Nanobody mutations against a DUF4258 domain-containing protein

The site on this DUF4258 domain-containing protein poses a problem of mixed chemistry. Its helices, strands and loops present nonpolar side chains alongside polar and positively charged ones. A binder has to cover greasy surface without stranding a charge or a hydrogen-bonding group away from water.

Target sequence: MPRLTKHSITRLEQRCGVSKKNAPTVAKRAFKRGITHAETHGNLHRFLDTLYLSQKKGTNMRIYGNAVYVFKEDVLITVINIPKNLMEDVKELKKMKGIS

Starting nanobody (VHH) sequence: QVQLVESGGGLVQAGGSLRLSCAASRSLRDFFAIGWYRQAPGKQRELVADITILGYINYADSVKGRFTIARDNAKNTAYLQMNSLKPEDTAVYYCNALDLKNLARELWGQGTQVTVSS

Computed backbone of the complex, before any changes:
């Protein structure tokens, strides 16, 4: 049941092409089905470490589609595009977890 | 209060080149990412290119091979080299930076007009 801010709705549209109407549904899917930080390895994990360690605390991240969904508690704060160089790592991880 | 100042826009003939600069008032290491978005008349603002603090780069498909993003940490400046410009590249180009310590905070420049004539 993630909540969205005006900022995160805007970022979803700009960075992921997700309409305002669809934003709550996509955020819910990312929260429930996304790959967690702990499930990542290698350079992808280090990328997420940079995001996590720069925050005070309480950040939950999910990889869903081609973006990182950044949550604090149940609030979607923003989405960050995954660099193309790391998308192969994401695809491999999705295959290992049976996610497409 | 951090500011981003763009420069280098203008009018250029198709096939020509421009280099955009984005000077930041703070160290580029304070940003998780810095880059460029553009907005053409009647269209939504779209990512053109960005570069992260770890050096990962993204390009929009429409500019790959023609545009190159770089940063100079010593000068706190990001650059967008735009080659082989097309009329379709006509837009206002905005520098954007994502605050490393507060991922909900973004900084935007005022924008610089790029106009590519045929």
């Amino acid at each position: 049941m993630p909540r969205l801010t005006k900022h995160s709705i805007t970022r979803l549209e700009q960075r992921c092409g997700v309409s305002k109407k669809n934003a709550p549904t996509v955020a819910k899917r990312a929260f429930k089905r996304g790959i967690t930080h702990a499930e990542t390895h290698g350079n992808l994990h280090r990328f997420l470490d940079t995001l996590y360690l720069s925050q005070k605390k309480g950040t939950n991240m999910r990889i869903y589609g081609n973006a990182v969904y950044v949550f604090k508690e149940d609030v979607l704060i923003t989405v960050i595009n995954i660099p193309k160089n790391l998308m192969e790592d994401v695809k491999e991880l999705k295959k290992m977890k049976g996610i497409s | 209060q951090v500011q981003l100042v763009e420069s280098g826009g203008g009018l250029v003939q198709a096939g020509g080149s421009l280099r955009l600069s984005c000077a930041a008032s703070r160290s580029l290491r304070d940003f998780f990412a810095i880059g460029w978005y553009r907005q053409a008349p009647g269209k939504q603002r779209e990512l053109v290119a960005d570069i992260t603090i770890l050096g990962y780069i993204n390009y929009a498909d429409s500019v790959k091979g023609r545009f190159t993003i770089a940063r100079d940490n010593a000068k706190n400046t990001a650059y967008l080299q735009m080659n082989s410009l097309k009329p379709e590249d006509t837009a206002v180009y905005y520098c954007n930076a994502l605050d490393l310590k507060n991922l909900a905070r973004e900084l935007w420049g005022q924008g610089t007009q790029v106009t590519v004539s045929s």

Every structure and every verdict on binding here is computed, and none is measured. Residues are numbered sequentially along each chain, not by an antibody scheme. Each mutant adds one binder mutation to the running best, beginning with the starting nanobody, which has no reliably modelled position on the target.

Mutant 1. With T52M, the predicted affinity of the binder for the target rises. The complex now takes a definite pose, in which the new CDR2 methionine rests against Pro83 in a target loop. Methionine is longer and less polar than threonine, so it may supply a nonpolar anchor on the proline ring, although there is no dependable earlier pose to compare. This mutant becomes the running best.

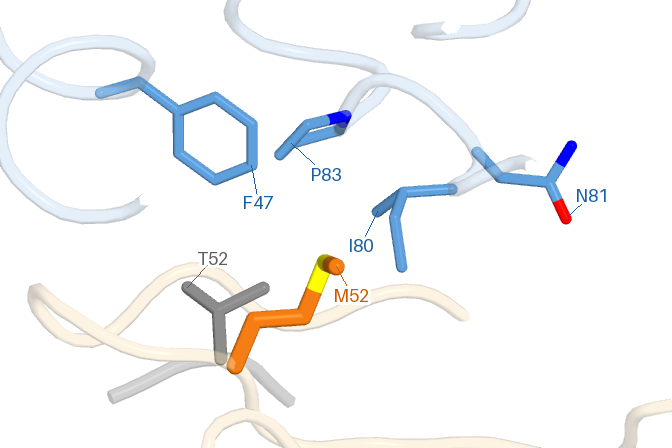
T52M near target Phe47, Ile80, Asn81 and Pro83, with the old side chain in gray, the new one in orange and target residues in blue. In every panel, a dashed line is a polar contact in that particular model; a bond that most other predictions lack is treated as absent in the text.

Mutant 2. I53L probably leaves the binder holding the target less tightly in the model. Ile53, in CDR2, lies against Phe47 and Thr50 on a target helix, whereas leucine keeps only Thr50. Binder Phe32 gains target Thr50 and binder Met52 gains target Phe47, but in CDR3, Leu100 loses its backbone hydrogen bond to target Gln55 and Leu103 leaves that same residue. The two side chains are isomers, so the cost seems to come from shape. Ile53 stays.

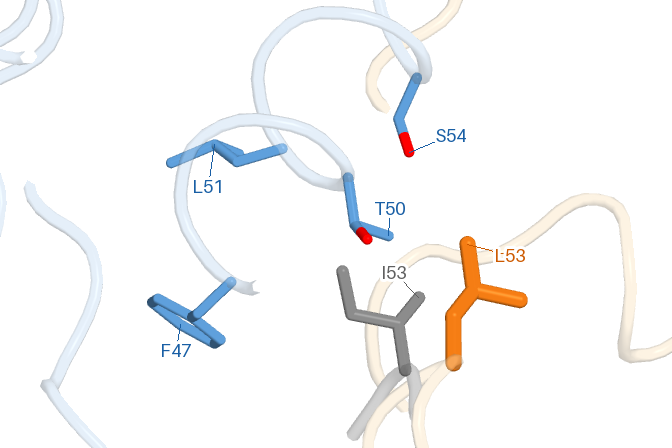
I53L beside target Phe47, Thr50, Leu51 and Ser54.

Mutant 3. For E106D, predicted affinity is similar to that of the running best. Glu106, in CDR3, touches target His7 and forms a salt bridge with target Arg11. The shorter aspartate keeps these partners, lies against Arg11 and also pairs with target Arg15. Elsewhere, binder Gln44 meets target Glu13 and binder Met52 meets target Phe47. The additions bring no clear gain, which suggests that either acid satisfies this basic patch. Glu106 is retained.

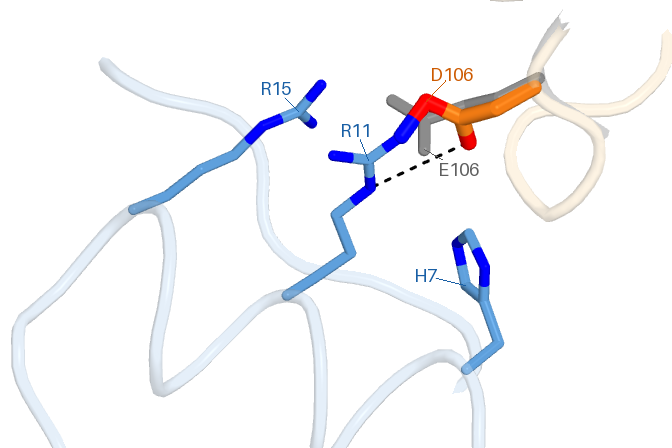
E106D with target His7, Arg11 and Arg15.

Mutant 4. Carrying F32G, the binder is predicted to bind far worse than the running best. Phe32, in CDR1, sits against target Phe47, Leu51 and Ile80, a nonpolar patch spanning helix and strand. With glycine, no trustworthy pose remains. Removing the side chain probably leaves a cavity in the interface and may also make the loop more flexible. The mutation is dropped.

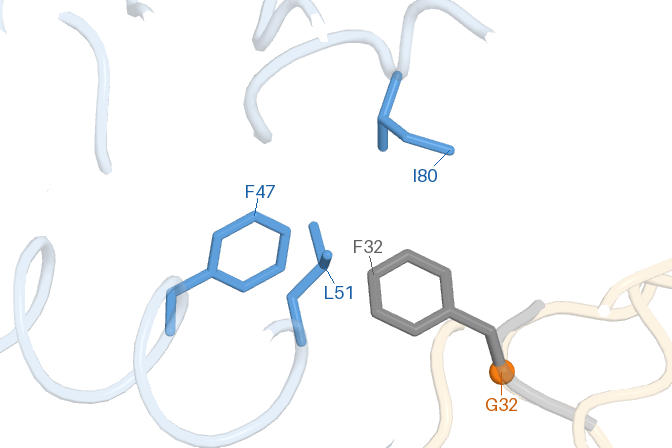
F32G laid onto the earlier design's pose, with target Phe47, Leu51 and Ile80.

Mutant 5. With A104Q in place, predicted affinity for the target increases. Ala104, in CDR3, only grazes target His7 and Ile77, while glutamine settles against both. Its longer chain plausibly fills the gap, and its polar tip suits a spot bordered by histidine. Binder Met52 also picks up target Phe47, and binder Glu106 lets go of target His7. A104Q joins T52M in the running best.

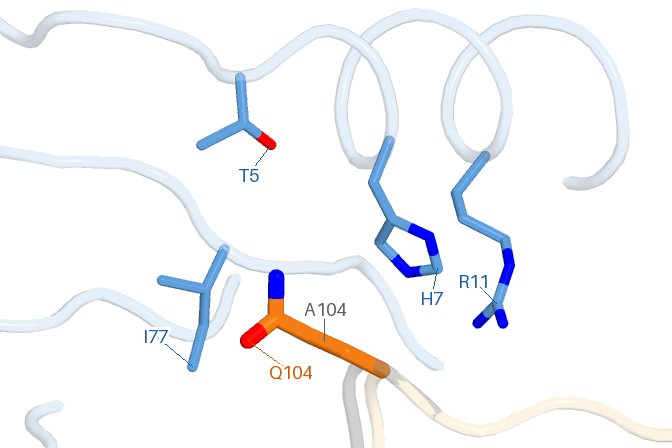
A104Q among target Thr5, His7, Arg11 and Ile77.

Mutant 6. Swapping in I53L on this new background leaves a weaker predicted binder. Leucine again keeps target Thr50 and loses target Phe47, this time with no other contact changing. That points more directly to the lost packing on the aromatic ring as the cause. Ile53 remains.

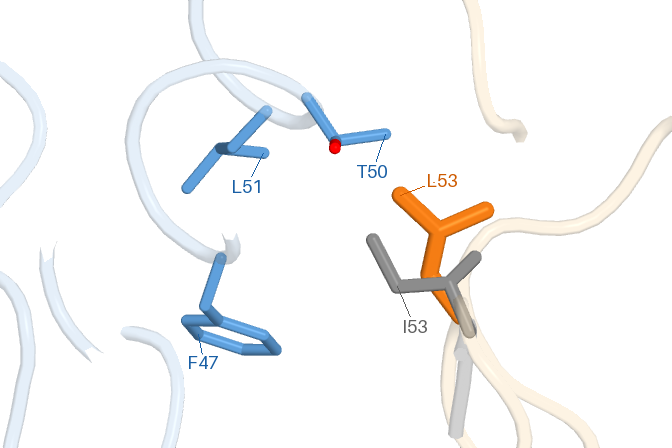
I53L next to target Phe47, Thr50 and Leu51.

Mutant 7. With L100F, the computed affinity falls. Leu100, in CDR3, rests on target Ser54, and its backbone hydrogen-bonds to target Ser54 and Gln55. Phenylalanine preserves all of this and also reaches target Thr50, while the backbone of binder Gln104 gains a hydrogen bond to target His7. The contacts do not explain the decline, though a rigid ring may sit awkwardly on this polar stretch. Leu100 is kept.

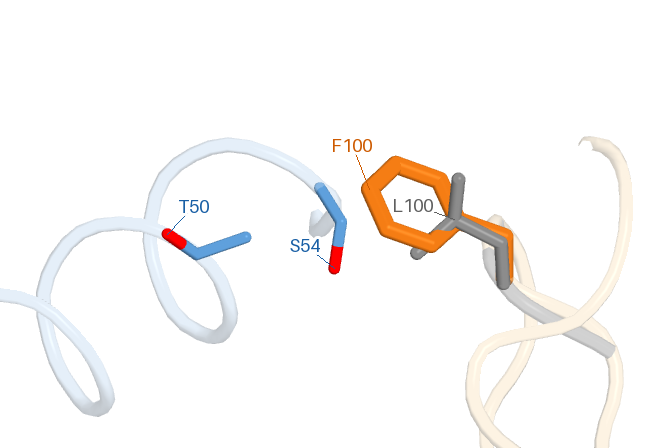
L100F against target Thr50 and Ser54.

Mutant 8. L98E probably makes the modelled binder hold the target more tightly. Leu98, in CDR3, makes only glancing contact with target Arg11, Arg15 and Ile80. Glutamate forms salt bridges with both arginines, and the likely benefit is that a complementary charge replaces a greasy group that was doing little. Binder Ile53 also gains target Leu51. In exchange, binder Glu106 gives up a salt bridge it has by now formed with target Arg15, and the backbone of binder Leu100 loses its bond to target Ser54. L98E is carried forward.

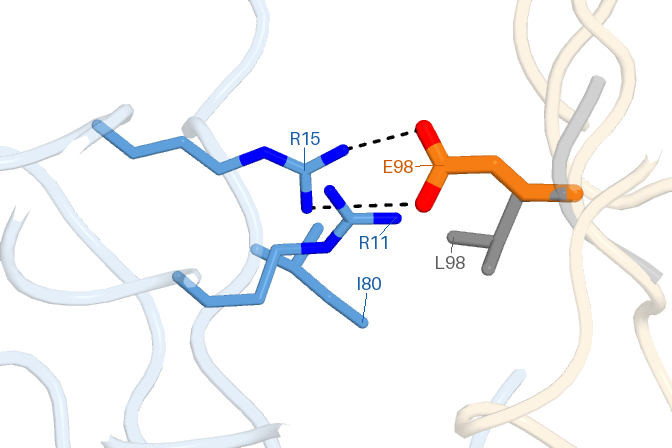
L98E facing target Arg11, Arg15 and Ile80.

Mutant 9. For I53L, now made alongside Glu98, predicted affinity is similar to that of the running best. Ile53 here touches target Phe47, Thr50 and Leu51, and leucine does the same. This fits the earlier results: leucine is costly when it loses target Phe47 and tolerated when it holds on. Contact with the ring seems to matter more than which isomer provides it. Ile53 is left in place.

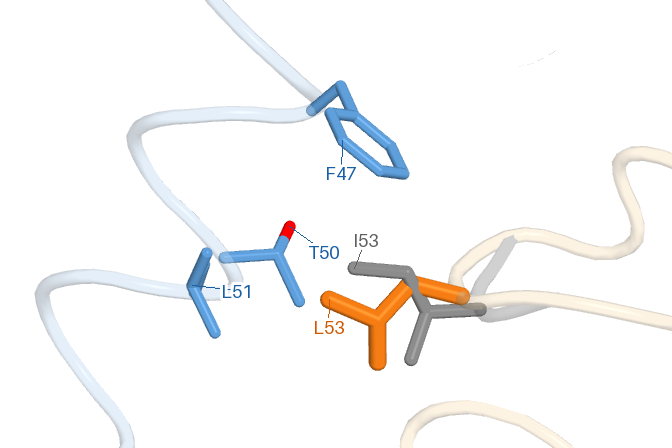
I53L in the Glu98 background, with target Phe47, Thr50 and Leu51.

Mutant 10. Carrying N58E, the binder is expected to bind much like the running best. Asn58, in CDR2, hydrogen-bonds to the backbone of target Lys84. Glutamate is modelled with that bond too and adds packing on target Pro83 and Lys84, but it forms no salt bridge with the lysine. A nearby positive residue apparently does not guarantee a reward for adding an acid. Asn58 stays.

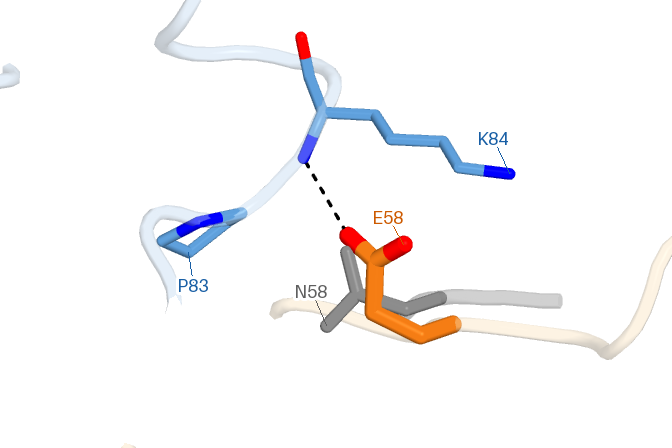
N58E beside target Pro83 and Lys84.

Mutant 11. With F32L in place, affinity for the target is predicted to increase. Phe32 at this stage touches target Leu51 and Ile80, and leucine keeps only Ile80, so the contacts alone do not account for the gain. Taken with the glycine result, it suggests that the position needs nonpolar bulk but accommodates a smaller, more flexible side chain better than a ring. F32L enters the running best.

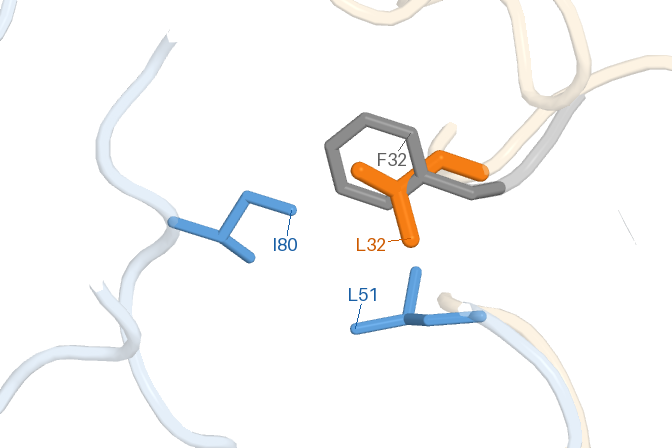
F32L near target Leu51 and Ile80.

Mutant 12. Swapping in L100Y leaves a much weaker predicted binder. Tyrosine keeps leucine's contact with target Ser54 and the backbone bond to target Gln55. It also reaches target Phe47 and Leu51, hydrogen-bonding to the backbone of the latter. However, the pose shifts: binder Met52 loses target Phe47 and Pro83, and binder Ile53 loses target Thr50. In the framework, binder Tyr37 now bonds to target Arg11 and Gln14, and binder Leu47 touches target Gln14. The ring appears to win its contacts at the expense of CDR2. Both aromatics tried here fare worse than Leu100, which stays.

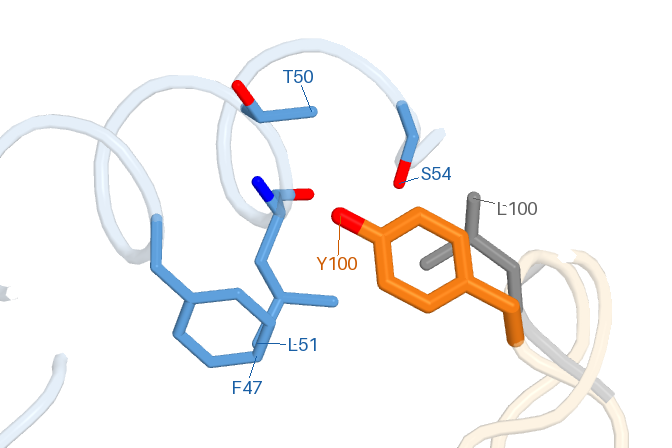
L100Y with target Phe47, Thr50, Leu51 and Ser54.

Mutant 13. With Y56D, the predicted affinity falls sharply. Tyr56, in CDR2, spreads across target Phe47, Pro83, Asn85 and Leu86. Of these, aspartate keeps only Pro83, turning instead to touch target Lys84 and bond to its backbone. Binder Ile57 and Asn58 also gain hydrogen bonds to that lysine, and binder Leu54 meets target Phe47, but binder Ile53 comes off target Phe47, Thr50 and Leu51. The new polar contacts seem a poor substitute for a broad ring that covers nonpolar surface and supports its neighbours. Tyr56 is retained.

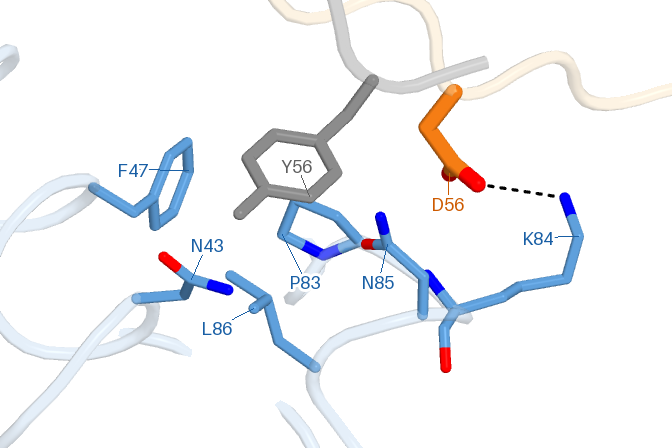
Y56D among target Asn43, Phe47, Pro83, Lys84, Asn85 and Leu86.

Mutant 14. Q104A, a return to the starting residue, probably loosens the binder's modelled hold on the target. Alanine still touches target His7 but no longer reaches target Ile77. Binder Leu54 also loses target Arg46, and binder Leu103 loses target Thr78. The exchange has now favored glutamine in both directions and on different backgrounds, which supports the idea that its reach matters. Gln104 stays.

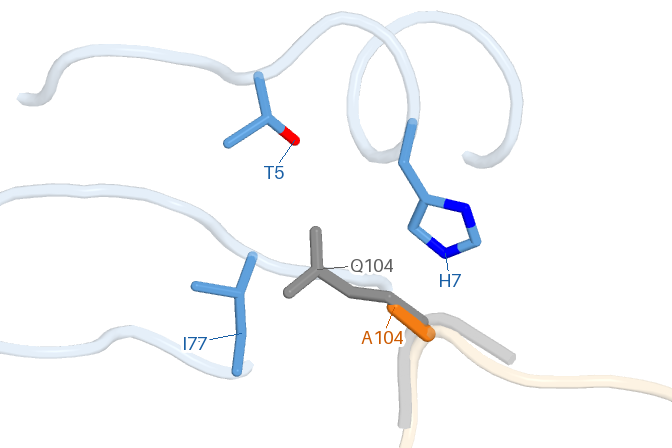
Q104A near target Thr5, His7 and Ile77.

Mutant 15. For N58W, predicted affinity is far lower than that of the running best. Tryptophan gives up the hydrogen bond to the backbone of target Lys84 and lies against target Asn81 instead. Binder Lys64 comes close to target Lys84, pairing like charges, and binder Leu103 trades target Ile80 for Ile77, although binder Tyr37 gains a bond to target Arg15. Since glutamate keeps the backbone bond and is tolerated, losing that bond and forcing in a bulky ring are the likely costs. Asn58 is kept.

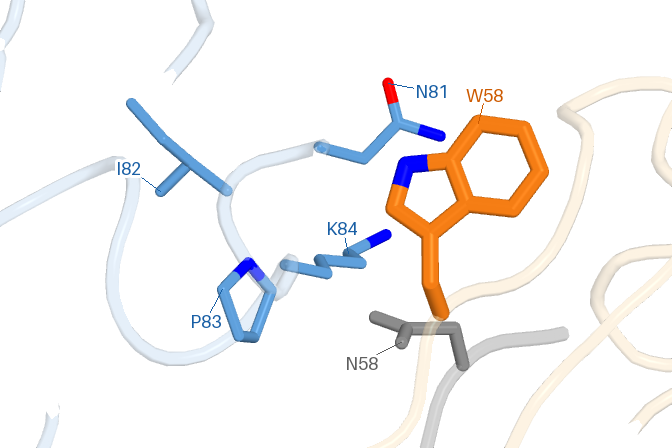
N58W along target Asn81, Ile82, Pro83 and Lys84.

Mutant 16. Carrying Y59W, the binder is predicted to bind worse than the running best. Neither side chain at this CDR2 position makes lasting contact with the target, yet the pose shifts. Binder Met52 loses target Phe47 and Pro83, and binder Ile53 loses target Thr50. Binder Tyr37, Leu47 and Asp50 engage target Arg11, Gln14 and Arg15, respectively. The rearrangement resembles the one with L100Y, but here the cause is presumably indirect, perhaps a change in how CDR2 is supported. Tyr59 remains.

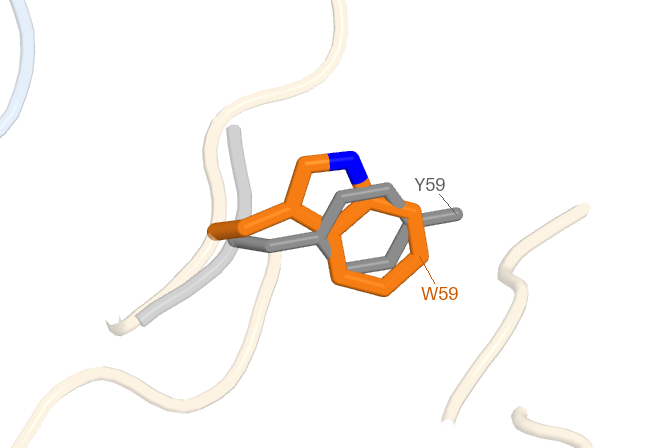
Y59W with the old binder laid onto the new pose, where no target residue is close enough to be drawn.

The best design overall is mutant 11, which combines F32L, T52M, L98E and A104Q. It is predicted to bind far better than the starting nanobody, and its interface is modelled with confidence.

Final sequence: QVQLVESGGGLVQAGGSLRLSCAASRSLRDFLAIGWYRQAPGKQRELVADIMILGYINYADSVKGRFTIARDNAKNTAYLQMNSLKPEDTAVYYCNAEDLKNLQRELWGQGTQVTVSS

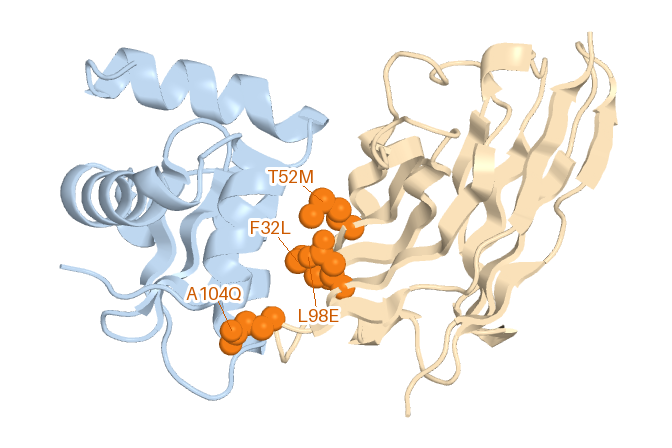
The whole final complex, with the target in pale blue, the binder in pale orange and the side chains that differ from the start as orange spheres.

The predictions favor a binder that covers the target's nonpolar surface closely and meets its arginines with acids. Around target Phe47, Leu51 and Pro83, that means flexible Met52, aliphatic Ile53 and the broad ring of Tyr56. Target Ile80 is best served by a medium-sized nonpolar residue such as binder Leu32, with binder Leu103 also covering the target strands. At the basic patch, binder Glu98 pairs with target Arg15 and binder Glu106 with target Arg11, and aspartate does about as well at 106. Binder position 104 needs the reach of glutamine to span target His7 and Ile77, while binder position 58 suits a polar side chain that bonds to the backbone of target Lys84.

On the binder, the predictions argue against removing the side chain at 32, putting a small acid at 56, placing aromatics at 100, or using tryptophan at 58 or 59. Extra contacts are a poor guide by themselves, particularly when they come with CDR2 pulling away from target Phe47, Thr50 and Pro83.